# Side-chain requirements of a nanobody directed at a SirA-like protein

The site on this SirA-like protein from Gammaproteobacteria posed a mixed chemical problem. A helix, a short loop and a strand presented nonpolar side chains among histidines, an arginine and exposed backbone groups. A binder had to cover the nonpolar surface while leaving the polar groups with partners or access to water.

Target sequence: MIIAKTIDAKGLSCPLPLLKAKQGLHQIDAGECVEVLATDAGSVRDFHAFVALTAHVMVEFLEHQDHYRYVIQKA

Starting nanobody (VHH) sequence: QVQLQESGGGLVQPGGSLRLSCAASGLTSSTLAMGWFRQAPGKEREFVAMILRHVDVTDYADSVKGRFTISRDNGKNTVYLQMDSLKPEDTAVYYCAALRRYSAGRVRPSDVDSWGQGTQVTVSS

Computed backbone of the complex, before any changes:
């Protein structure tokens, strides 16, 4: 697993964390991952719904004390 | 430890229905989806259906779309597979699965973190 880009979207509200994640996925190669950090609870639904509609892989989702962490592998 | 216990398998006539249940315990935050796979004699274990833990999004193998419905009861960590219009080709051992990752249309046995013991479904005329 290669994390090619880390996006700090903490403090941002929907839809900004997902928009930044999509931009990051566009900027990396297939097989590489984007790591996204977010605090908006609405991001949980947004990220899972988005990935489920694509060929990308949700490699990891963790709920930490003060933020969410998503790792998405570009198809 | 994640433990998955299937129930609801059995013998049914073509066109009949069965409902499988999978009771889960010990699920962690690393489990992103729950699902069902099946294995017919002499074949590889194949994906049937999944449901995500965090959103009400489901995915199905093409061979079962419109006939099978996956659902869950979050309060009891239980996943169900309603199987309608059963065909002899649906005969298999059905396995509950806890997935550590997911991708639409590309869910594979390697994405599974934990398996149930399996329940036999037999559809015979």
């Amino acid at each position: 697993m290669i994390i090619a880009k880390t996006i700090d979207a903490k403090g941002l509200s929907c839809p900004l964390p997902l928009l930044k994640a999509k931009q990051g996925l566009h900027q990396i190669d297939a097989g590489e991952c984007v790591e996204v950090l977010a605090t908006d609870a609405g991001s949980v639904r947004d990220f899972h719904a988005f990935v489920a509609l694509t060929a990308h892989v949700m490699v990891e989702f963790l709920e930490h004390q003060d933020h969410y962490r998503y790792v998405i592998q570009k198809a | 430890q994640v433990q998955l216990q299937e129930s609801g398998g059995g013998l049914v006539q073509p066109g009949g229905s069965l409902r499988l249940s999978c009771a889960a315990s010990g699920l962690t935050s690393s489990t992103l989806a729950m699902g069902w796979f099946r294995q017919a004699p002499g074949k590889e274990r194949e994906f049937v259906a999944m449901i995500l833990r965090h959103v009400d999004v489901t995915d199905y193998a093409d061979s079962v779309k419109g006939r099978f419905t996956i659902s869950r009861d979050n309060g009891k960590n239980t996943v169900y597979l309603q199987m309608d219009s059963l065909k002899p080709e649906d005969t298999a051992v059905y396995y509950c699965a806890a997935l550590r990752r997911y991708s639409a249309g590309r869910v594979r046995p390697s994405d599974v973190d934990s398996w149930g013991q399996g329940t036999q479904v037999t559809v015979s005329s």

All structures and effects described here were computed, and none was measured. Residues are numbered sequentially along each chain, without an antibody numbering scheme.

In the starting model, binder Leu32 in CDR1 lay against target Met58 and Phe61. CDR2 covered mainly the target helix, from Val44 to Ala52, while CDR3 reached the helix, loop and strand. Each mutant was compared with its parent, the best design up to that point.

## 1. Tyr102Met

Versus the parent, the Tyr102Met mutant was predicted to be a far weaker binder. Tyr102 in CDR3 had hydrogen-bonded to target His48 and its backbone, contacted Val51, Ala52 and Met58, and paired backbone to backbone with Met58. The mutant could not be placed reliably on the target. Methionine lacks both the ring and the hydroxyl, which probably anchored the loop between helix and strand.

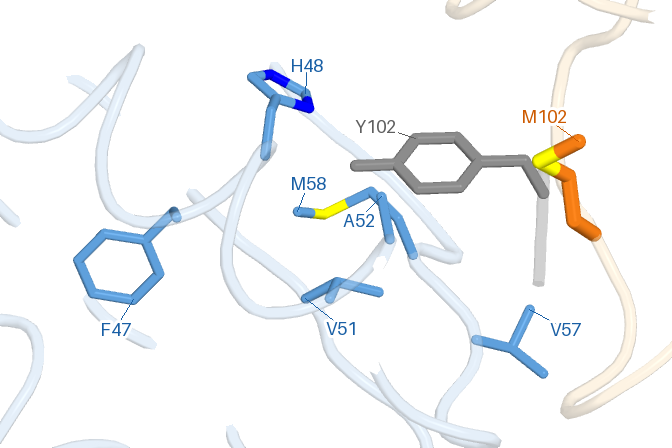
Tyr102Met near target His48, Val51, Ala52 and Met58, with the old side chain gray, the new one orange and target residues blue. Here and below, any dashes link polar atoms that lie close in one sampled model; only those that persist from model to model count as bonds in the text.

## 2. Val55Ile

Val55Ile was predicted to enhance affinity, and it was carried forward. In CDR2, valine had contacted target Arg45 and His48; isoleucine also reached Ala49, suggesting that its extra carbon covered more of the helix. Binder Ala104 gained a backbone hydrogen bond with target Thr54. These gains apparently outweighed the loss of binder His54's contact with target Val44, Val57's close contact with Ala52, and Tyr102's bond to the His48 backbone.

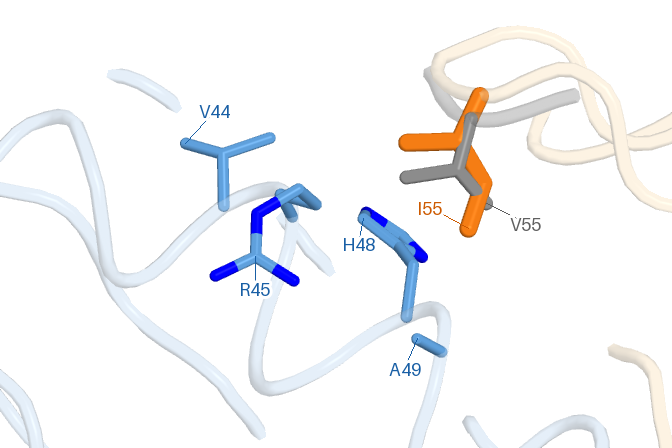
Val55Ile beside target Arg45, His48 and Ala49.

## 3. His54Tyr, Val57Ile and Ala104Arg

In a word, the prediction for His54Tyr, Val57Ile and Ala104Arg together was worse. Binder Tyr54 retained histidine's contacts with target His48 and Phe61, and Ile57 met Ala49 and Ala52, where valine had only grazed Ala52. Binder Ser103 gained hydrogen bonds to the backbone of target Ala55 and His56. Arg104 lay against target Ala52 and Leu53 but lacked alanine's backbone bond with Thr54. That loss may have mattered, although no single mutation could be blamed.

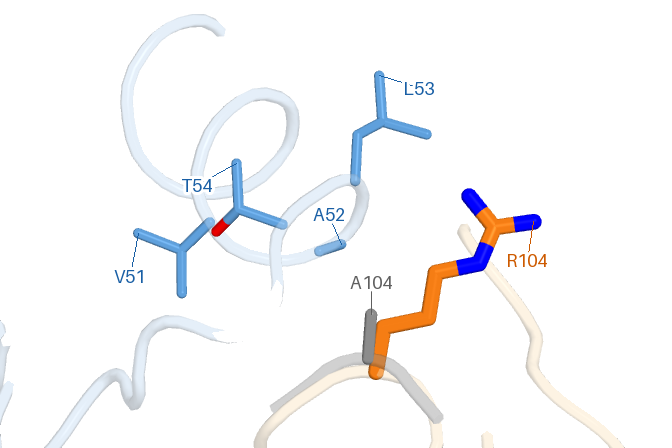
Ala104Arg beside target Ala52, Leu53 and Thr54.

## 4. Leu32Trp, His54Asn and Arg101Tyr

With Leu32Trp, His54Asn and Arg101Tyr, predicted affinity fell sharply. In the parent, Leu32 had contacted target Met58, Glu60 and Phe61, and His54 had contacted His48 and Phe61. Arg101 had rested on target Val57 and hydrogen-bonded to Gln73. No dependable binding arrangement emerged. Added bulk near the strand or poorer coverage by asparagine could each have contributed.

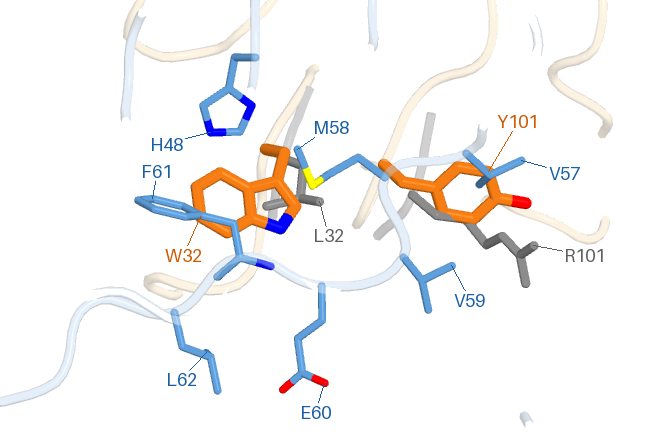
Leu32Trp and Arg101Tyr near target Val57, Met58, Glu60 and Phe61.

## 5. Ser29Val, Arg100Val and Ala104Arg

The computed verdict on Ser29Val, Arg100Val and Ala104Arg was improved binding, and this mutant became the parent. Before and after mutation, binder position 29 only brushed target Phe61 and Leu62, as position 100 did Met58 and Val59. This time Arg104 kept the backbone bond with target Thr54, while also contacting Leu53 and hydrogen-bonding to its backbone. Arginine plausibly suited the carbonyl oxygens exposed at the helix end, but its contribution was not isolated.

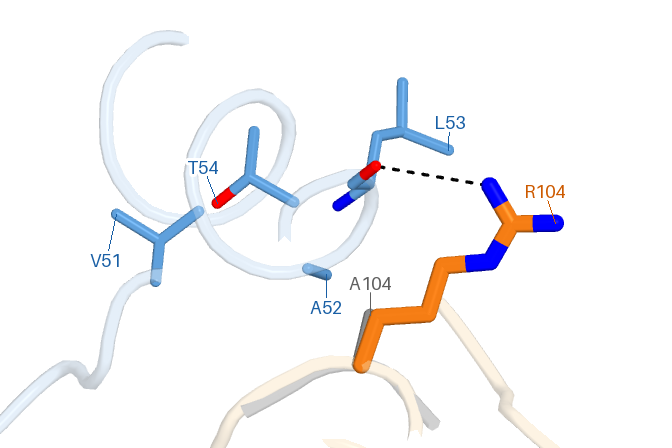
Ala104Arg with target Val51, Ala52, Leu53 and Thr54.

## 6. Val57Ile

With Val57Ile in place, the target was predicted to be engaged about as well as by the parent, which was retained. This CDR2 position went from a marginal contact with target Ala52 to closer contact with Ala49 and Ala52. The extra nonpolar coverage brought no evident benefit.

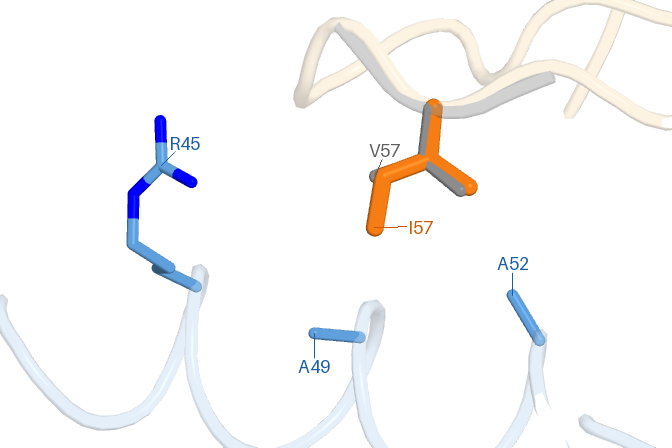
Val57Ile beside target Arg45, Ala49 and Ala52.

## 7. Leu52Tyr, Tyr102Thr and Arg104His

Relative to the parent, the mutant carrying Leu52Tyr, Tyr102Thr and Arg104His was expected to bind far more weakly. Binder Leu52 had contacted target His48, Tyr102 had spanned His48 to Met58, and Arg104 had held Leu53 and Thr54. The mutant's position on the target was unresolved. Given mutant 1, removal of the tyrosine was a likely contributor, since threonine is too short to span helix and strand.

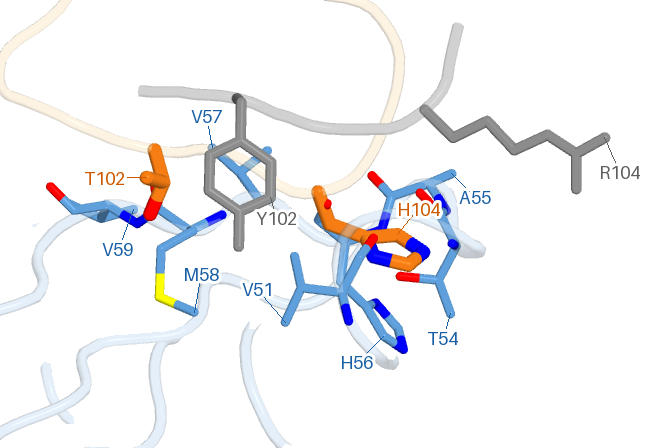
Tyr102Thr and Arg104His near target Val51, Thr54, Val57 and Met58.

## 8. His54Ile, Ser103Tyr and Arg104Asp

The combination of His54Ile, Ser103Tyr and Arg104Asp was classed as strongly affinity-reducing in the predictions. No credible complex replaced the parent's, in which His54 met target His48 and Phe61, Ser103 met Val57, and Arg104 met Leu53 and Thr54. The mutations removed one ring, introduced another and reversed a charge, and their effects could not be separated.

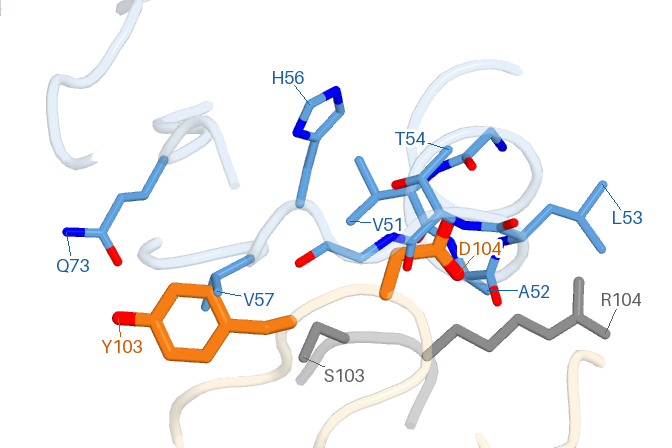
Ser103Tyr and Arg104Asp near target Leu53, Thr54, Ala55 and Val57.

## 9. Arg104Glu

The prediction for Arg104Glu was, in short, much worse. Arginine had contacted target Leu53 and bonded to the backbones of Leu53 and Thr54, whereas the glutamate mutant could not be positioned with confidence. The carboxyl end of a helix carries partial negative charge and probably repelled the carboxylate. The same reasoning would apply to aspartate in mutant 8.

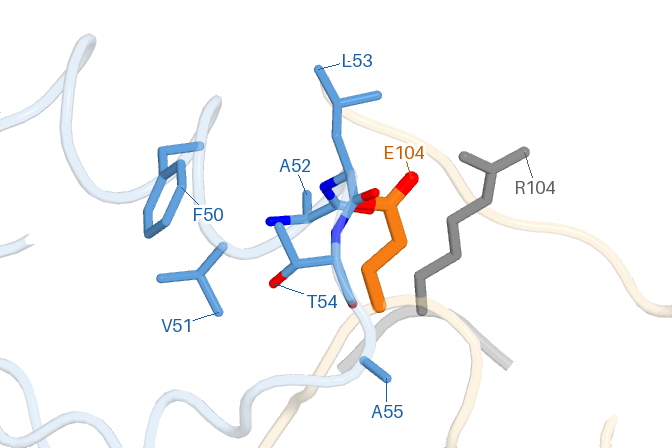
Arg104Glu beside target Ala52, Leu53, Thr54 and Ala55.

## 10. Ile55Val

With the reversion Ile55Val, modelled affinity dropped steeply. Valine kept target Arg45 and His48 but no longer reached Ala49. Binder Val57 regained target Ala52, while binder Leu32 lost Phe61. Together with mutant 2, this indicated that isoleucine's extra reach along the helix mattered in both backgrounds.

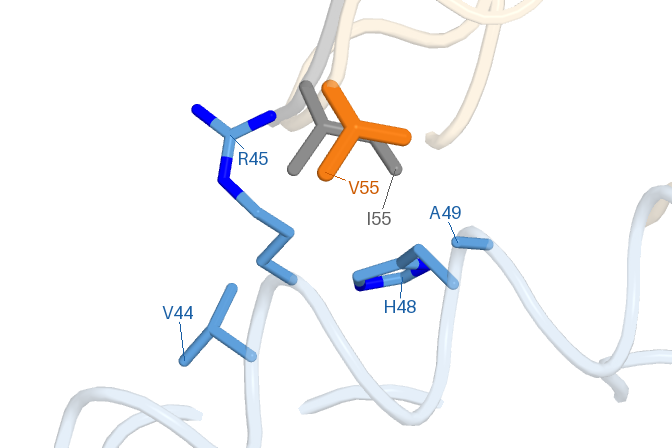
Ile55Val beside target Arg45, His48 and Ala49.

## 11. Thr31Ile

The predicted verdict on Thr31Ile was improved binding, and the mutation was kept. Neither residue at this CDR1 position made a persistent contact with the target. Elsewhere, binder Arg104 gained target Ala55 and binder Leu32 lost Phe61. The contacts did not explain the improvement, although an indirect effect on loop shape was possible.

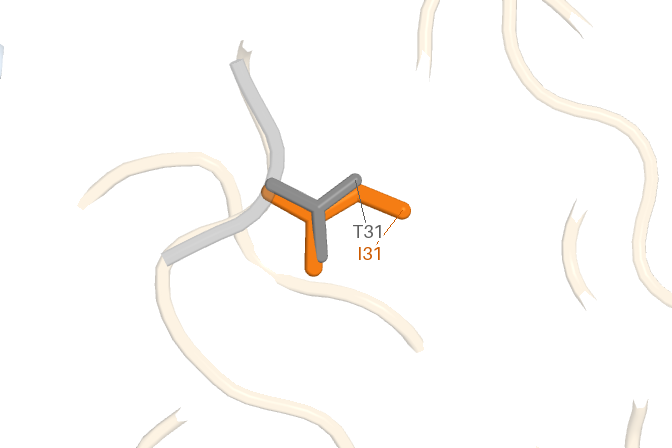
Thr31Ile, with no target residue close enough to be drawn.

## 12. Tyr102Thr, Ser103Phe and Arg104Gln

With Tyr102Thr, Ser103Phe and Arg104Gln, the target was predicted to be engaged far less well than by the parent. Beyond Tyr102's contacts with helix and strand, Ser103 had touched target Ala55 and Val57, and Arg104 had lain along Leu53, Thr54 and Ala55. Modelling gave no trustworthy complex. Loss of the tyrosine might have sufficed, so little could be inferred about the other mutations.

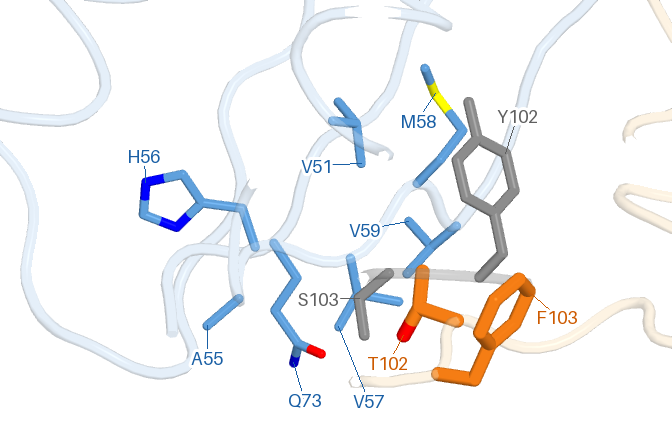
Tyr102Thr and Ser103Phe near target Val51, Ala55, Val57 and Met58.

## 13. Arg101Tyr

Compared with the parent, the Arg101Tyr mutant was predicted to be much the weaker binder. Arg101 in CDR3 had rested on target Val57, and the mutant had no well-defined placement. A flexible arginine can lay its aliphatic stem on valine while keeping its charge in water, which a rigid ring perhaps could not mimic. This mutation may also have accounted for the result of mutant 4.

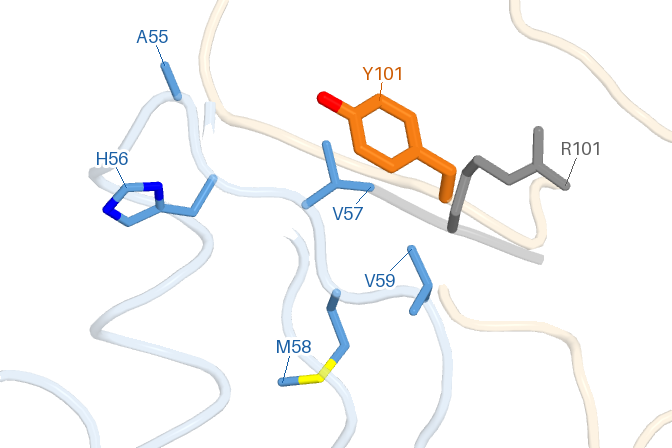
Arg101Tyr near target His56, Val57, Met58 and Val59.

## 14. Ser103Tyr

Ser103Tyr was computed to be strongly affinity-reducing. Serine had sat against target Ala55 and Val57, and tyrosine yielded no reliable bound structure. The space beside the target loop was probably too tight for a ring, consistent with mutants 8 and 12, which also carried aromatic residues here.

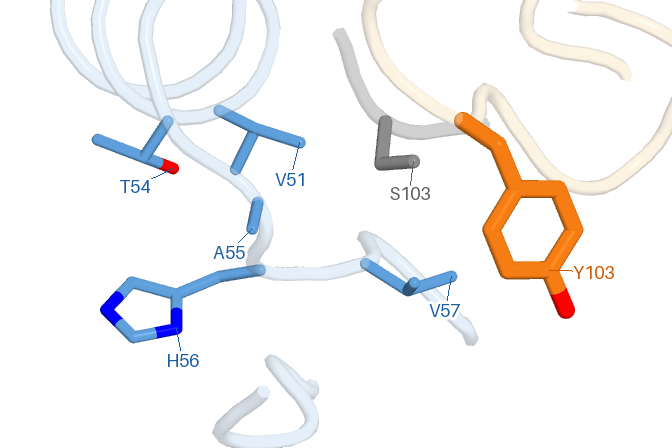
Ser103Tyr beside target Thr54, Ala55, His56 and Val57.

## 15. Leu52Phe, Val100Trp and Arg101Tyr

Summed up briefly, the prediction for Leu52Phe, Val100Trp and Arg101Tyr was far worse. Binder Leu52 had only skimmed target His48 and Ala52, as Val100 had Met58 and Val59, while Arg101 had contacted Val57. The bound arrangement became uncertain. Because Arg101Tyr alone had done the same, the other two rings could not be judged.

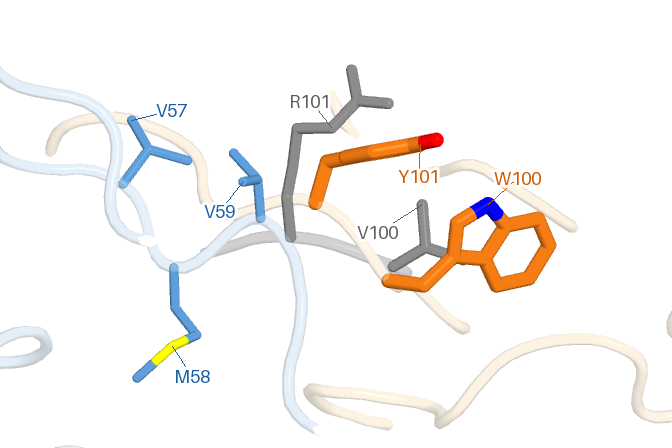
Val100Trp and Arg101Tyr near target Val57, Met58 and Val59.

## 16. Ser30Arg, His54Tyr and Val107Ala

With Ser30Arg, His54Tyr and Val107Ala, predicted affinity rose, and all three were carried forward. Binder positions 30 and 107 had no lasting target contact before or after. Tyr54 lay against target His48 and Phe61, as histidine had, and binder Leu32 recovered Phe61. A larger ring may have suited these aromatic partners, but His54Tyr had also appeared in the less favorable mutant 3 and was never tested alone.

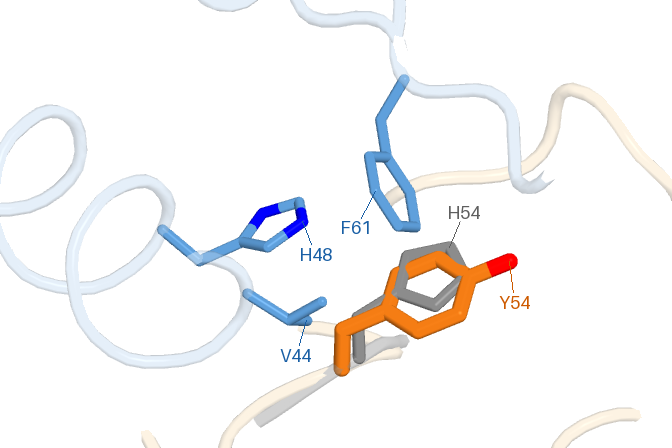
His54Tyr beside target Val44, His48 and Phe61.

## 17. Tyr54Arg

The modelled verdict on Tyr54Arg was greatly reduced binding. Arginine kept the contacts with target His48 and Phe61 and added a salt bridge with Glu63, so the contacts alone did not explain the decline. An exposed ion pair may have been poor compensation for losing an aromatic ring between two aromatic partners.

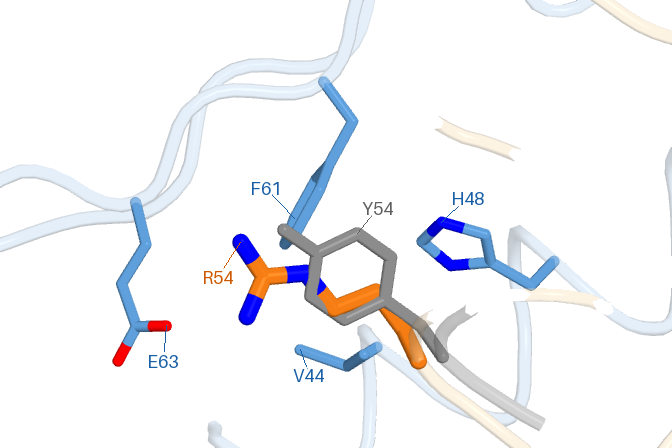
Tyr54Arg among target His48, Phe61 and Glu63.

## 18. Arg104Gly

With Arg104Gly in place, the target was predicted to be engaged better than by the parent, and the mutation was kept. Glycine gave up arginine's packing against target Leu53, Thr54 and Ala55 but preserved the backbone hydrogen bond with Thr54. The side chain was therefore dispensable, and glycine may have let CDR3 make that bond with less strain. The penalty for glutamate now looked more attributable to its negative charge than to the loss of arginine.

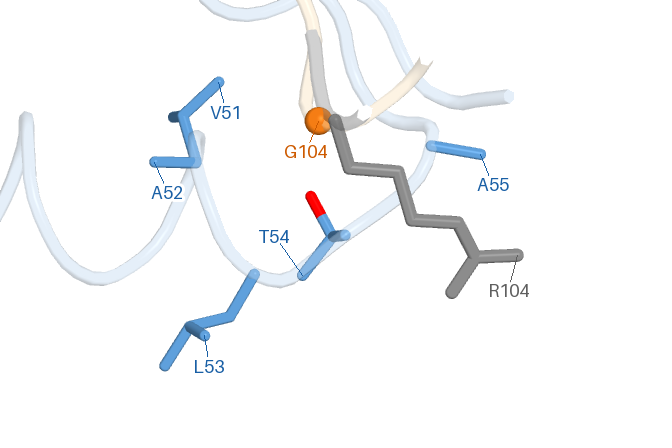
Arg104Gly beside target Leu53, Thr54 and Ala55.

## The resulting design and the target's preferences

Mutant 18 was the best design overall, with a confidently modelled interface and far better predicted binding than the start. It carried Ser29Val, Ser30Arg, Thr31Ile, His54Tyr, Val55Ile, Arg100Val, Ala104Gly and Val107Ala.

Final sequence: QVQLQESGGGLVQPGGSLRLSCAASGLTVRILAMGWFRQAPGKEREFVAMILRYIDVTDYADSVKGRFTISRDNGKNTVYLQMDSLKPEDTAVYYCAALVRYSGGRARPSDVDSWGQGTQVTVSS

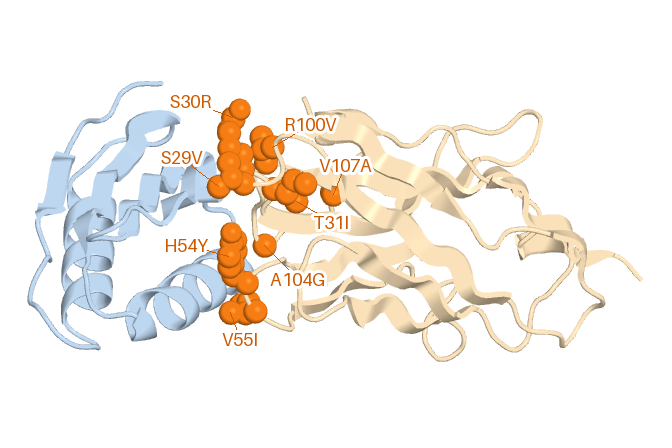
The whole final complex, with the target pale blue, the binder pale orange and side chains that differ from the start shown as orange spheres.

In CDR3, the predictions favored tyrosine at binder position 102, hydrogen-bonded to target His48 and bridging the helix to Met58. They favored arginine at 101 over target Val57 and Val59, a small serine at 103, and glycine at 104 with its backbone bonded to Thr54. In CDR2, they favored isoleucine at 55, reaching target Ala49, and an aromatic ring at 54 against His48 and Phe61. Binder Leu32 covered target Met58 and Phe61 but was never varied alone, and isoleucine was preferred at 31 for reasons that remained unclear.

The predictions argued against replacing binder Tyr102, shortening Ile55, or introducing tyrosine at 101 or 103, arginine at 54, or negative charge at 104. They generally favored close nonpolar fit and preserved backbone hydrogen bonds over added bulk or additional contacts alone.